# Review of minibinder replacements against an ANTAR domain-containing protein

The target was an ANTAR domain-containing protein from Mycobacteriaceae.

Target sequence: MTTPSRREDPSSRRMIDLATGMLMGLRGCSERDAFDDLVKAVHETGIGPAALATALVHLVGGERDGVPHQTEAALVWGHLLPARVASAAVAE

Starting binder sequence: MLTNKEIVEDLLQSLIKELDRLDDMAKIAKKLGDEKKTKKTEKVFEEADDFFDKIMDGKIKGKEFTDKEVEEMLKIRENKFAKWIRKNQ

Predicted complex (target, then binder):
Amino acid sequence: MTTPSRREDPSSRRMIDLATGMLMGLRGCSERDAFDDLVKAVHETGIGPAALATALVHLVGGERDGVPHQTEAALVWGHLLPARVASAAVAE
Amino acid sequence: MLTNKEIVEDLLQSLIKELDRLDDMAKIAKKLGDEKKTKKTEKVFEEADDFFDKIMDGKIKGKEFTDKEVEEMLKIRENKFAKWIRKNQ
């Protein structure tokens, strides 16, 4: 129920591309496999691909402030995060 | 030998990159004050974005795309988006 054709949102398609690249690095897999991972997560969570990608990007970046769906992203991909990132999240 | 599943995944990934490029092209045209190119580029972006969303929705729902659907989607991407970007970039 949205008509955001020319809206100035944080380039949601760029977030999908960025998240795909991050998953390639986290899993050591192809771009195709990383994209499929994102799509599978969208299916399992019911969260839109741009929103879930954004949550992953922020999770990897260590940001915890008010990002929608951060808990869901952590449940899906938290096990892939370097211990350094996970420790920082807990320490705060 | 690519399956239809693999072709659709590659298509979606290509569209993401093309949408990003269209967004950049629109920003550049706007910075240069070219209102006509800005509006035209934004319209192509909107069309590509709608196309992406429809295909992605199908994939998320587990749709199996037929050979005919894949052929049509590849033609649309090539004729409406890829060719336009190459011509106007």
């Amino acid at each position: 129920m949205t008509t955001p054709s020319r809206r100035e949102d944080p380039s949601s398609r760029r977030m999908i591309d960025l998240a795909t690249g991050m998953l390639m690095g986290l899993r050591g897999c192809s771009e195709r496999d990383a994209f499929d991972d994102l799509v599978k997560a969208v299916h399992e969570t019911g969260i839109g691909p741009a929103a879930l990608a954004t949550a992953l990007v922020h999770l990897v970046g260590g940001e915890r402030d008010g990002v929608p769906h951060q808990t869901e992203a952590a449940l899906v991909w938290g096990h892939l995060l370097p211990a350094r990132v996970a420790s920082a999240a807990v320490a705060e | 030998m690519l399956t239809n599943k693999e072709i659709v995944e590659d298509l979606l990934q290509s569209l993401i990159k093309e949408l990003d490029r269209l967004d950049d092209m629109a920003k550049i045209a706007k910075k240069l004050g070219d209102e006509k190119k800005t509006k035209k580029t934004e319209k192509v972006f909107e069309e590509a974005d709608d196309f992406f969303d429809k295909i992605m929705d199908g994939k998320i729902k587990g749709k199996e795309f037929t050979d005919k659907e894949v052929e049509e989607m590849l033609k649309i991407r090539e004729n409406k988006f890829a060719k336009w970007i190459r011509k106007n970039q």

All structures and binding outcomes here were predicted by computation, and none was measured.

## Glu9Trp

Replacing the binder's Glu9 with tryptophan weakened the modelled interaction, so the start remained the working design. Glu9, in helix 1, sat near the like charge of target Asp36. Tryptophan removed that charge but could not be placed reliably, possibly because its ring was too bulky.

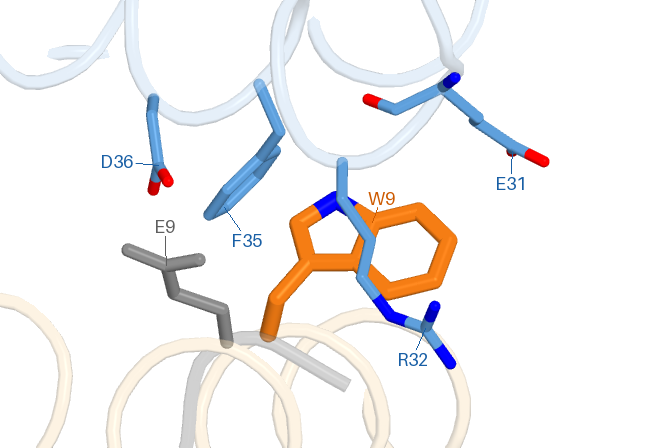
Glu9Trp, with the old side chain gray, the new one orange, and target Glu31, Arg32, Phe35 and Asp36 blue. Dashes in these pictures mark polar contacts in a single prediction; the description keeps to bonds found in a majority of the models.

## Met56Phe

Met56Phe, in binder helix 2, ranked lower and was dropped. Methionine had rested against target Phe35, Val39 and Pro49. The new binding geometry was uncertain, but a rigid ring may have fitted this nonpolar patch less well than a flexible chain.

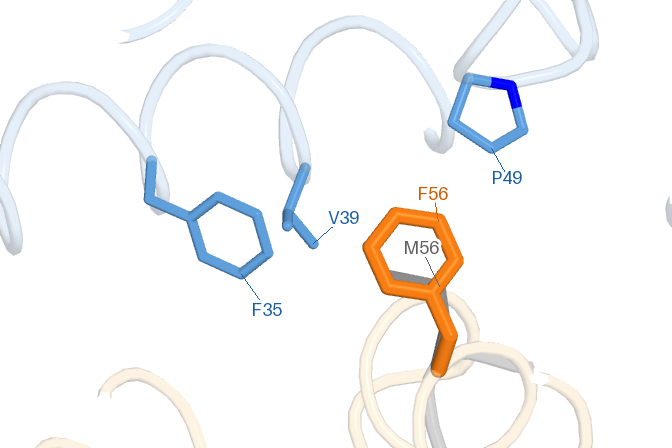
Met56Phe beside target Phe35, Val39 and Pro49.

## Ile60Leu

Ile60Leu gave a poorer predicted binder and was set aside. From helix 2, isoleucine had contacted target Val42, His43 and Pro49, with a backbone hydrogen bond to His43. No dependable arrangement emerged for leucine; since the two are isomers, side-chain shape probably mattered.

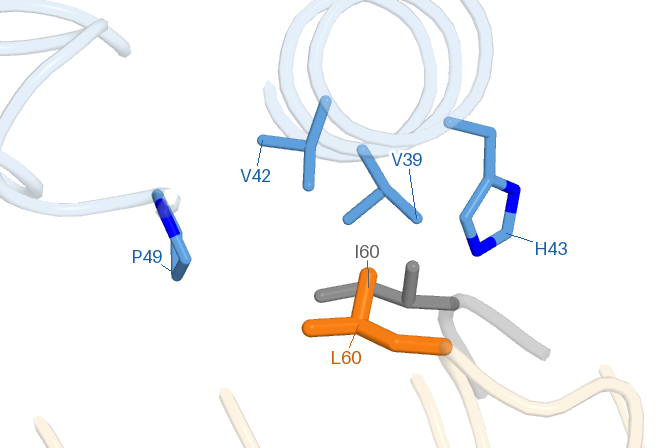
Ile60Leu with target Val39, Val42, His43 and Pro49.

## Glu9Ser

Glu9Ser was predicted to boost binding greatly and entered the working design. Where glutamate had faced a like charge, serine hydrogen-bonded to target Asp36 and lay against Arg32 and Phe35. Binder Gln13 also gained a hydrogen bond to target Glu31, while binder Lys5 lost its salt bridge to target Asp36. Tryptophan had removed the charge too, so serine's small size and hydroxyl probably contributed.

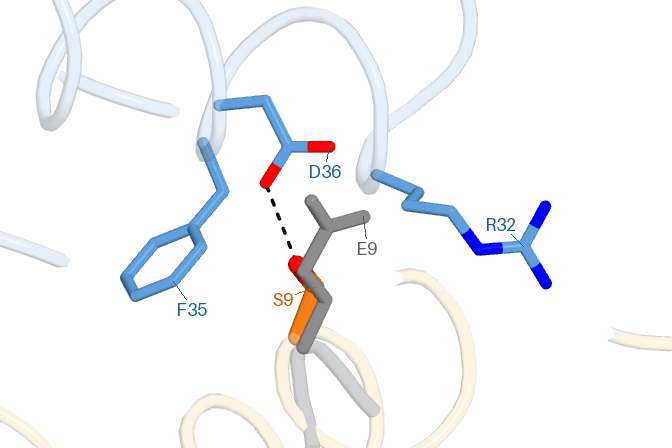
Glu9Ser among target Arg32, Phe35 and Asp36.

## Asp10Arg and Met56Trp

Together, Asp10Arg and Met56Trp ranked far below the working design and were discarded. Binder Asp10, in helix 1, had formed a salt bridge with target Arg32, which arginine might repel, and tryptophan might crowd the patch that Met56 had covered. The complex was too uncertain to confirm either idea.

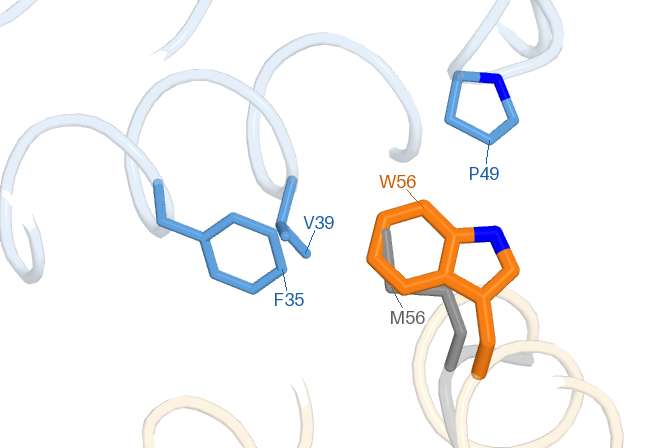
Met56Trp against target Phe35, Val39 and Pro49.

## Leu2Trp and Ile60Leu

With Leu2Trp and Ile60Leu, the modelled interaction became much weaker, and neither was kept. Leu2, in a binder loop, had only grazed target Arg32, and neither new residue could be located reliably. Ile60Leu had ranked lower alone, but on the starting design, so tryptophan's share was unclear.

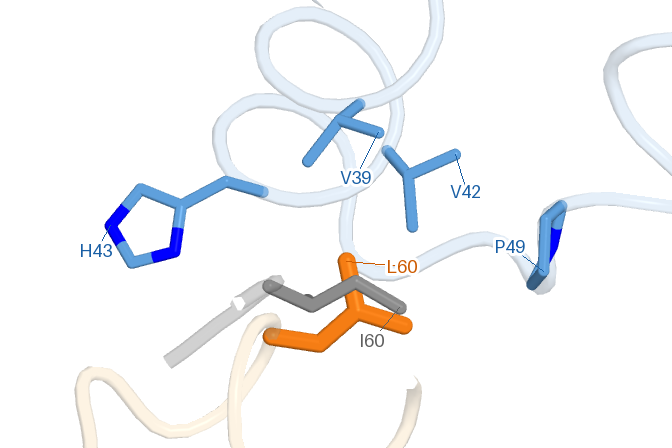
Ile60Leu near target Val39, Val42, His43 and Pro49.

## Glu6Ile

Glu6Ile, in binder helix 1, was predicted to be strongly deleterious and was rejected. Both glutamate and isoleucine leaned on target Arg32, so the contacts did not explain the drop.

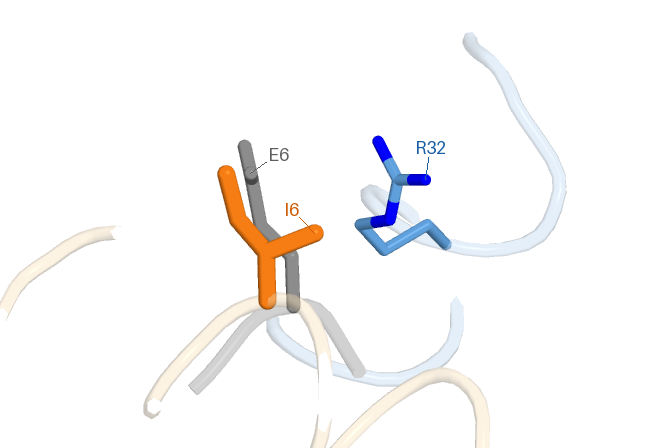
Glu6Ile next to target Arg32.

## Asp49Leu

The Asp49Leu design was a much poorer predicted binder and went no further. Aspartate had linked helix 2 to target Arg13 through a salt bridge. Leucine cannot pair with a charge, a plausible cause, although its own position was unresolved.

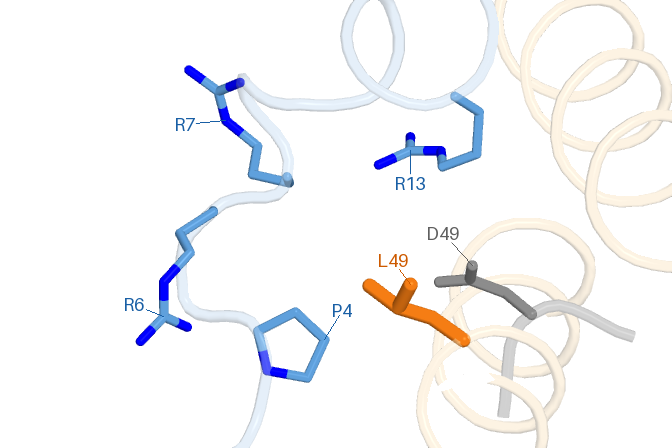
Asp49Leu with target Pro4, Arg6, Arg7 and Arg13.

## Asp23Tyr and Lys59Leu

Combining Asp23Tyr with Lys59Leu was predicted to diminish binding sharply, leaving the working design unchanged. Binder Asp23, in helix 1, had touched target Pro10. Binder Lys59, in helix 2, had formed a salt bridge with target Asp36 and rested on Val39. Losing that bridge may have hurt, but the complex was modelled with little confidence and neither replacement was tested alone.

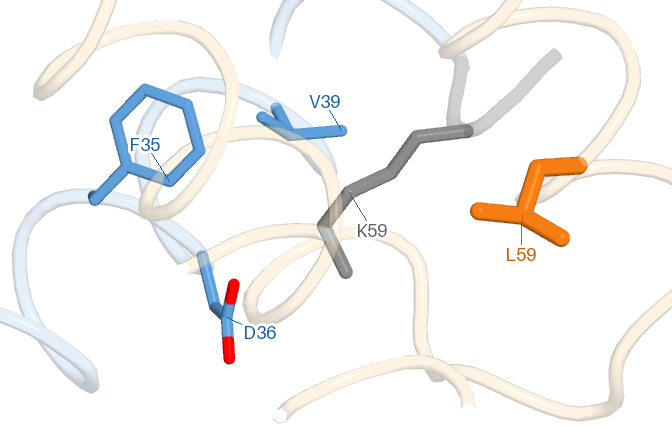
Lys59Leu, overlaid on the earlier design's pose, with target Phe35, Asp36 and Val39.

## Asp10Tyr and Lys17Tyr

The helix 1 pair Asp10Tyr and Lys17Tyr ranked far lower and was dropped. Salt bridges had joined binder Asp10 to target Arg32, and binder Lys17 to target Asp17 and Glu31. The tyrosines had no trustworthy placement, but being neutral they could not replace those bridges, which likely contributed.

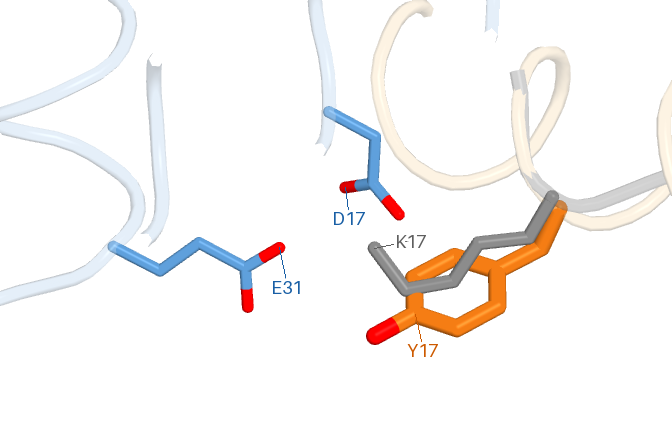
Lys17Tyr, superimposed on the earlier design's pose, with target Asp17 and Glu31.

## Leu19Ile and Asp20Asn

Leu19Ile and Asp20Asn, also in helix 1, strengthened the modelled interaction, and both were carried forward. Ile19 only brushed target Arg13, where leucine had made fuller contact. At position 20, a salt bridge to target Arg14 gave way to a backbone hydrogen bond and packing against that arginine.

Elsewhere, binder Phe52 gained contact with target Arg13, while binder Ser9 lost contact with target Phe35 and binder Gln13 lost its hydrogen bond to target Glu31. A small shift in seating may have helped, but neither replacement could be credited separately.

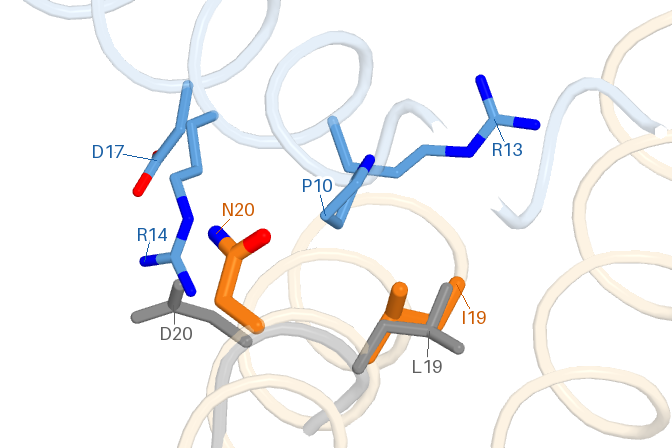
Leu19Ile and Asp20Asn with target Pro10, Arg13, Arg14 and Asp17.

## Gln13Ile

Gln13Ile produced a better predicted binder, which became the working design. Both side chains reached from helix 1 to target Glu31 and Phe35. With glutamine's hydrogen bond already gone, a nonpolar residue probably made a better neighbour for the aromatic ring.

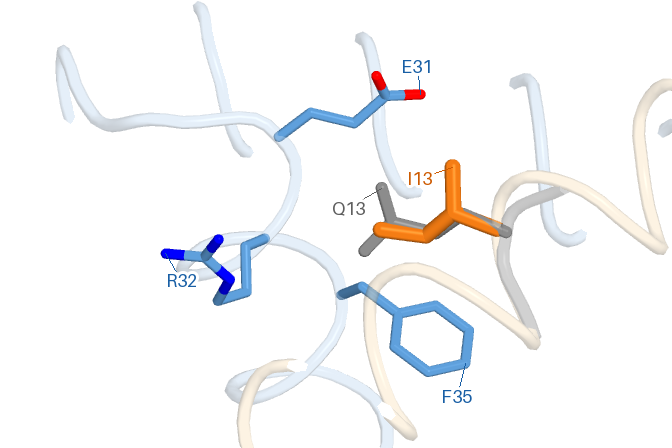
Gln13Ile beside target Glu31, Arg32 and Phe35.

## Glu46Asn

Glu46Asn was predicted to be neutral and was not adopted. The helix 2 glutamate had made no consistent target contact, whereas asparagine touched target Arg7 and hydrogen-bonded to its backbone. Arg7 lay in a loop, whose possible mobility may have limited the value of these contacts.

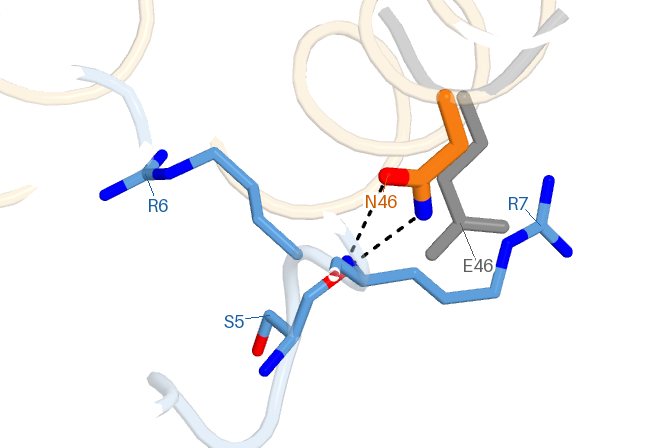
Glu46Asn near target Ser5, Arg6 and Arg7.

## Ile19Val and Met56Arg

The design carrying Ile19Val and Met56Arg ranked far lower and was discarded. Ile19 had by now settled against target Arg13, which valine scarcely reached. Arg56 kept contact with target Pro49 but left Phe35 and Val39, forming a salt bridge with target Glu8 near the like charge of Arg13. Binder Lys59 gained contact with target Phe35. Repulsion and lost nonpolar packing plausibly outweighed the gains, though each replacement's share was unknown.

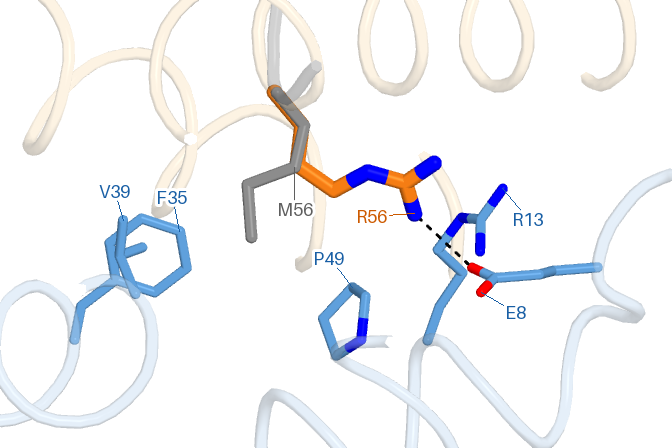
Met56Arg with target Glu8, Arg13, Phe35, Val39 and Pro49.

## Phe52Leu and Asp53Thr

Predicted binding was about the same with Phe52Leu and Asp53Thr, so this helix 2 pair was not retained. Leucine preserved the contact with target Arg13. Threonine exchanged a salt bridge to that arginine for a hydrogen bond and removed a like charge near target Glu8. Binder Asn20 gained contact with target Arg13, but binder Ile16 lost target Asp17, and binder Met56 lost target Val39 and Pro49. These changes may have cancelled out.

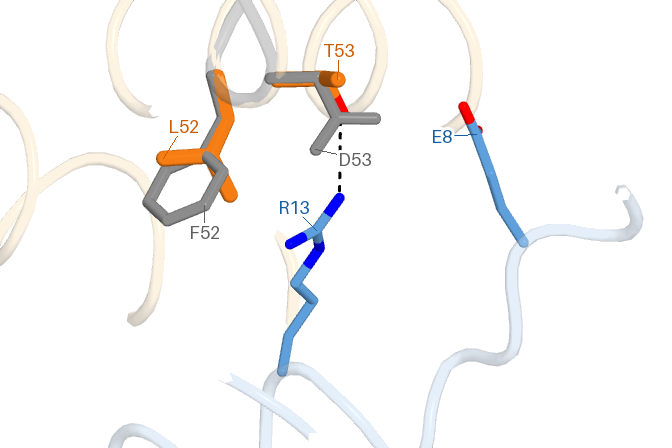
Phe52Leu and Asp53Thr beside target Glu8 and Arg13.

## Lys59Arg

Lys59Arg ranked about level with the working design, and lysine stayed. Arginine kept the salt bridge to target Asp36 and the contact with Val39, while binder Ser9 regained target Phe35. Either long, positive side chain appeared to serve.

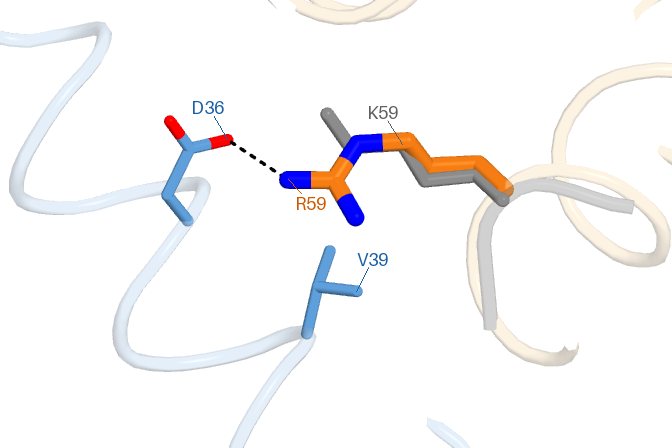
Lys59Arg with target Asp36 and Val39.

## Glu6Ala

Glu6Ala left the modelled interaction essentially unchanged and was not carried forward. Alanine touched target Arg32, as glutamate had. The charge therefore seemed dispensable, suggesting that isoleucine's penalty came from its branched shape or lower helix preference.

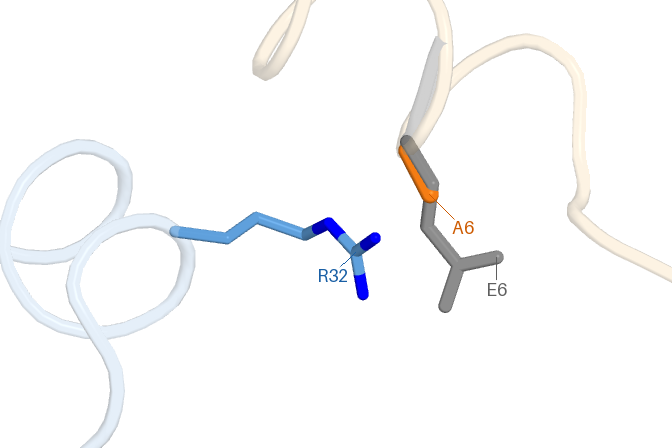
Glu6Ala beside target Arg32.

## Glu9Ser, Gln13Ile, Leu19Ile and Asp20Asn together

The best design overall carried these four replacements. It ranked far higher than the start, and its interface was predicted with confidence.

Final binder sequence: MLTNKEIVSDLLISLIKEINRLDDMAKIAKKLGDEKKTKKTEKVFEEADDFFDKIMDGKIKGKEFTDKEVEEMLKIRENKFAKWIRKNQ

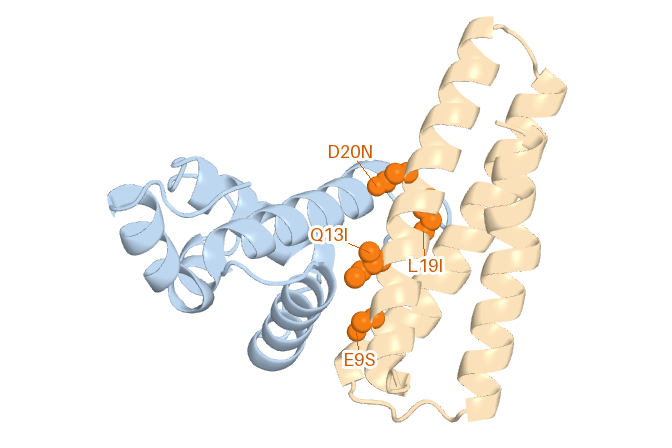
The final complex, with the target pale blue, the binder pale orange and side chains that differ from the start as orange spheres.

## What the predictions favored

Along binder helix 1, the predictions favored a small hydrogen-bonding residue at position 9, facing target Asp36, and nonpolar isoleucine at 13, which joined Leu12 against target Phe35. Binder Ile19 and Asn20 were supported only as a pair. On helix 2, flexible Met56 and branched Ile60 suited the target surface formed by Phe35, Val39, Val42, His43 and Pro49. Binder Leu12, Ile16 and Phe45 also supplied packing but were never varied.

Complementary charges accompanied these contacts: binder Asp49 with target Arg13, binder Asp10 with target Arg32, binder Lys17 with target Asp17 and Glu31, and lysine or arginine at binder position 59 with target Asp36. Of these, only Asp49 had its charge removed in isolation, making it the clearest case.

The predictions disfavored glutamate or tryptophan at binder position 9, isoleucine at 6, leucine at 49 or 60, and phenylalanine at 56. Tryptophan and arginine at 56 also looked risky, although each was tested only alongside another replacement.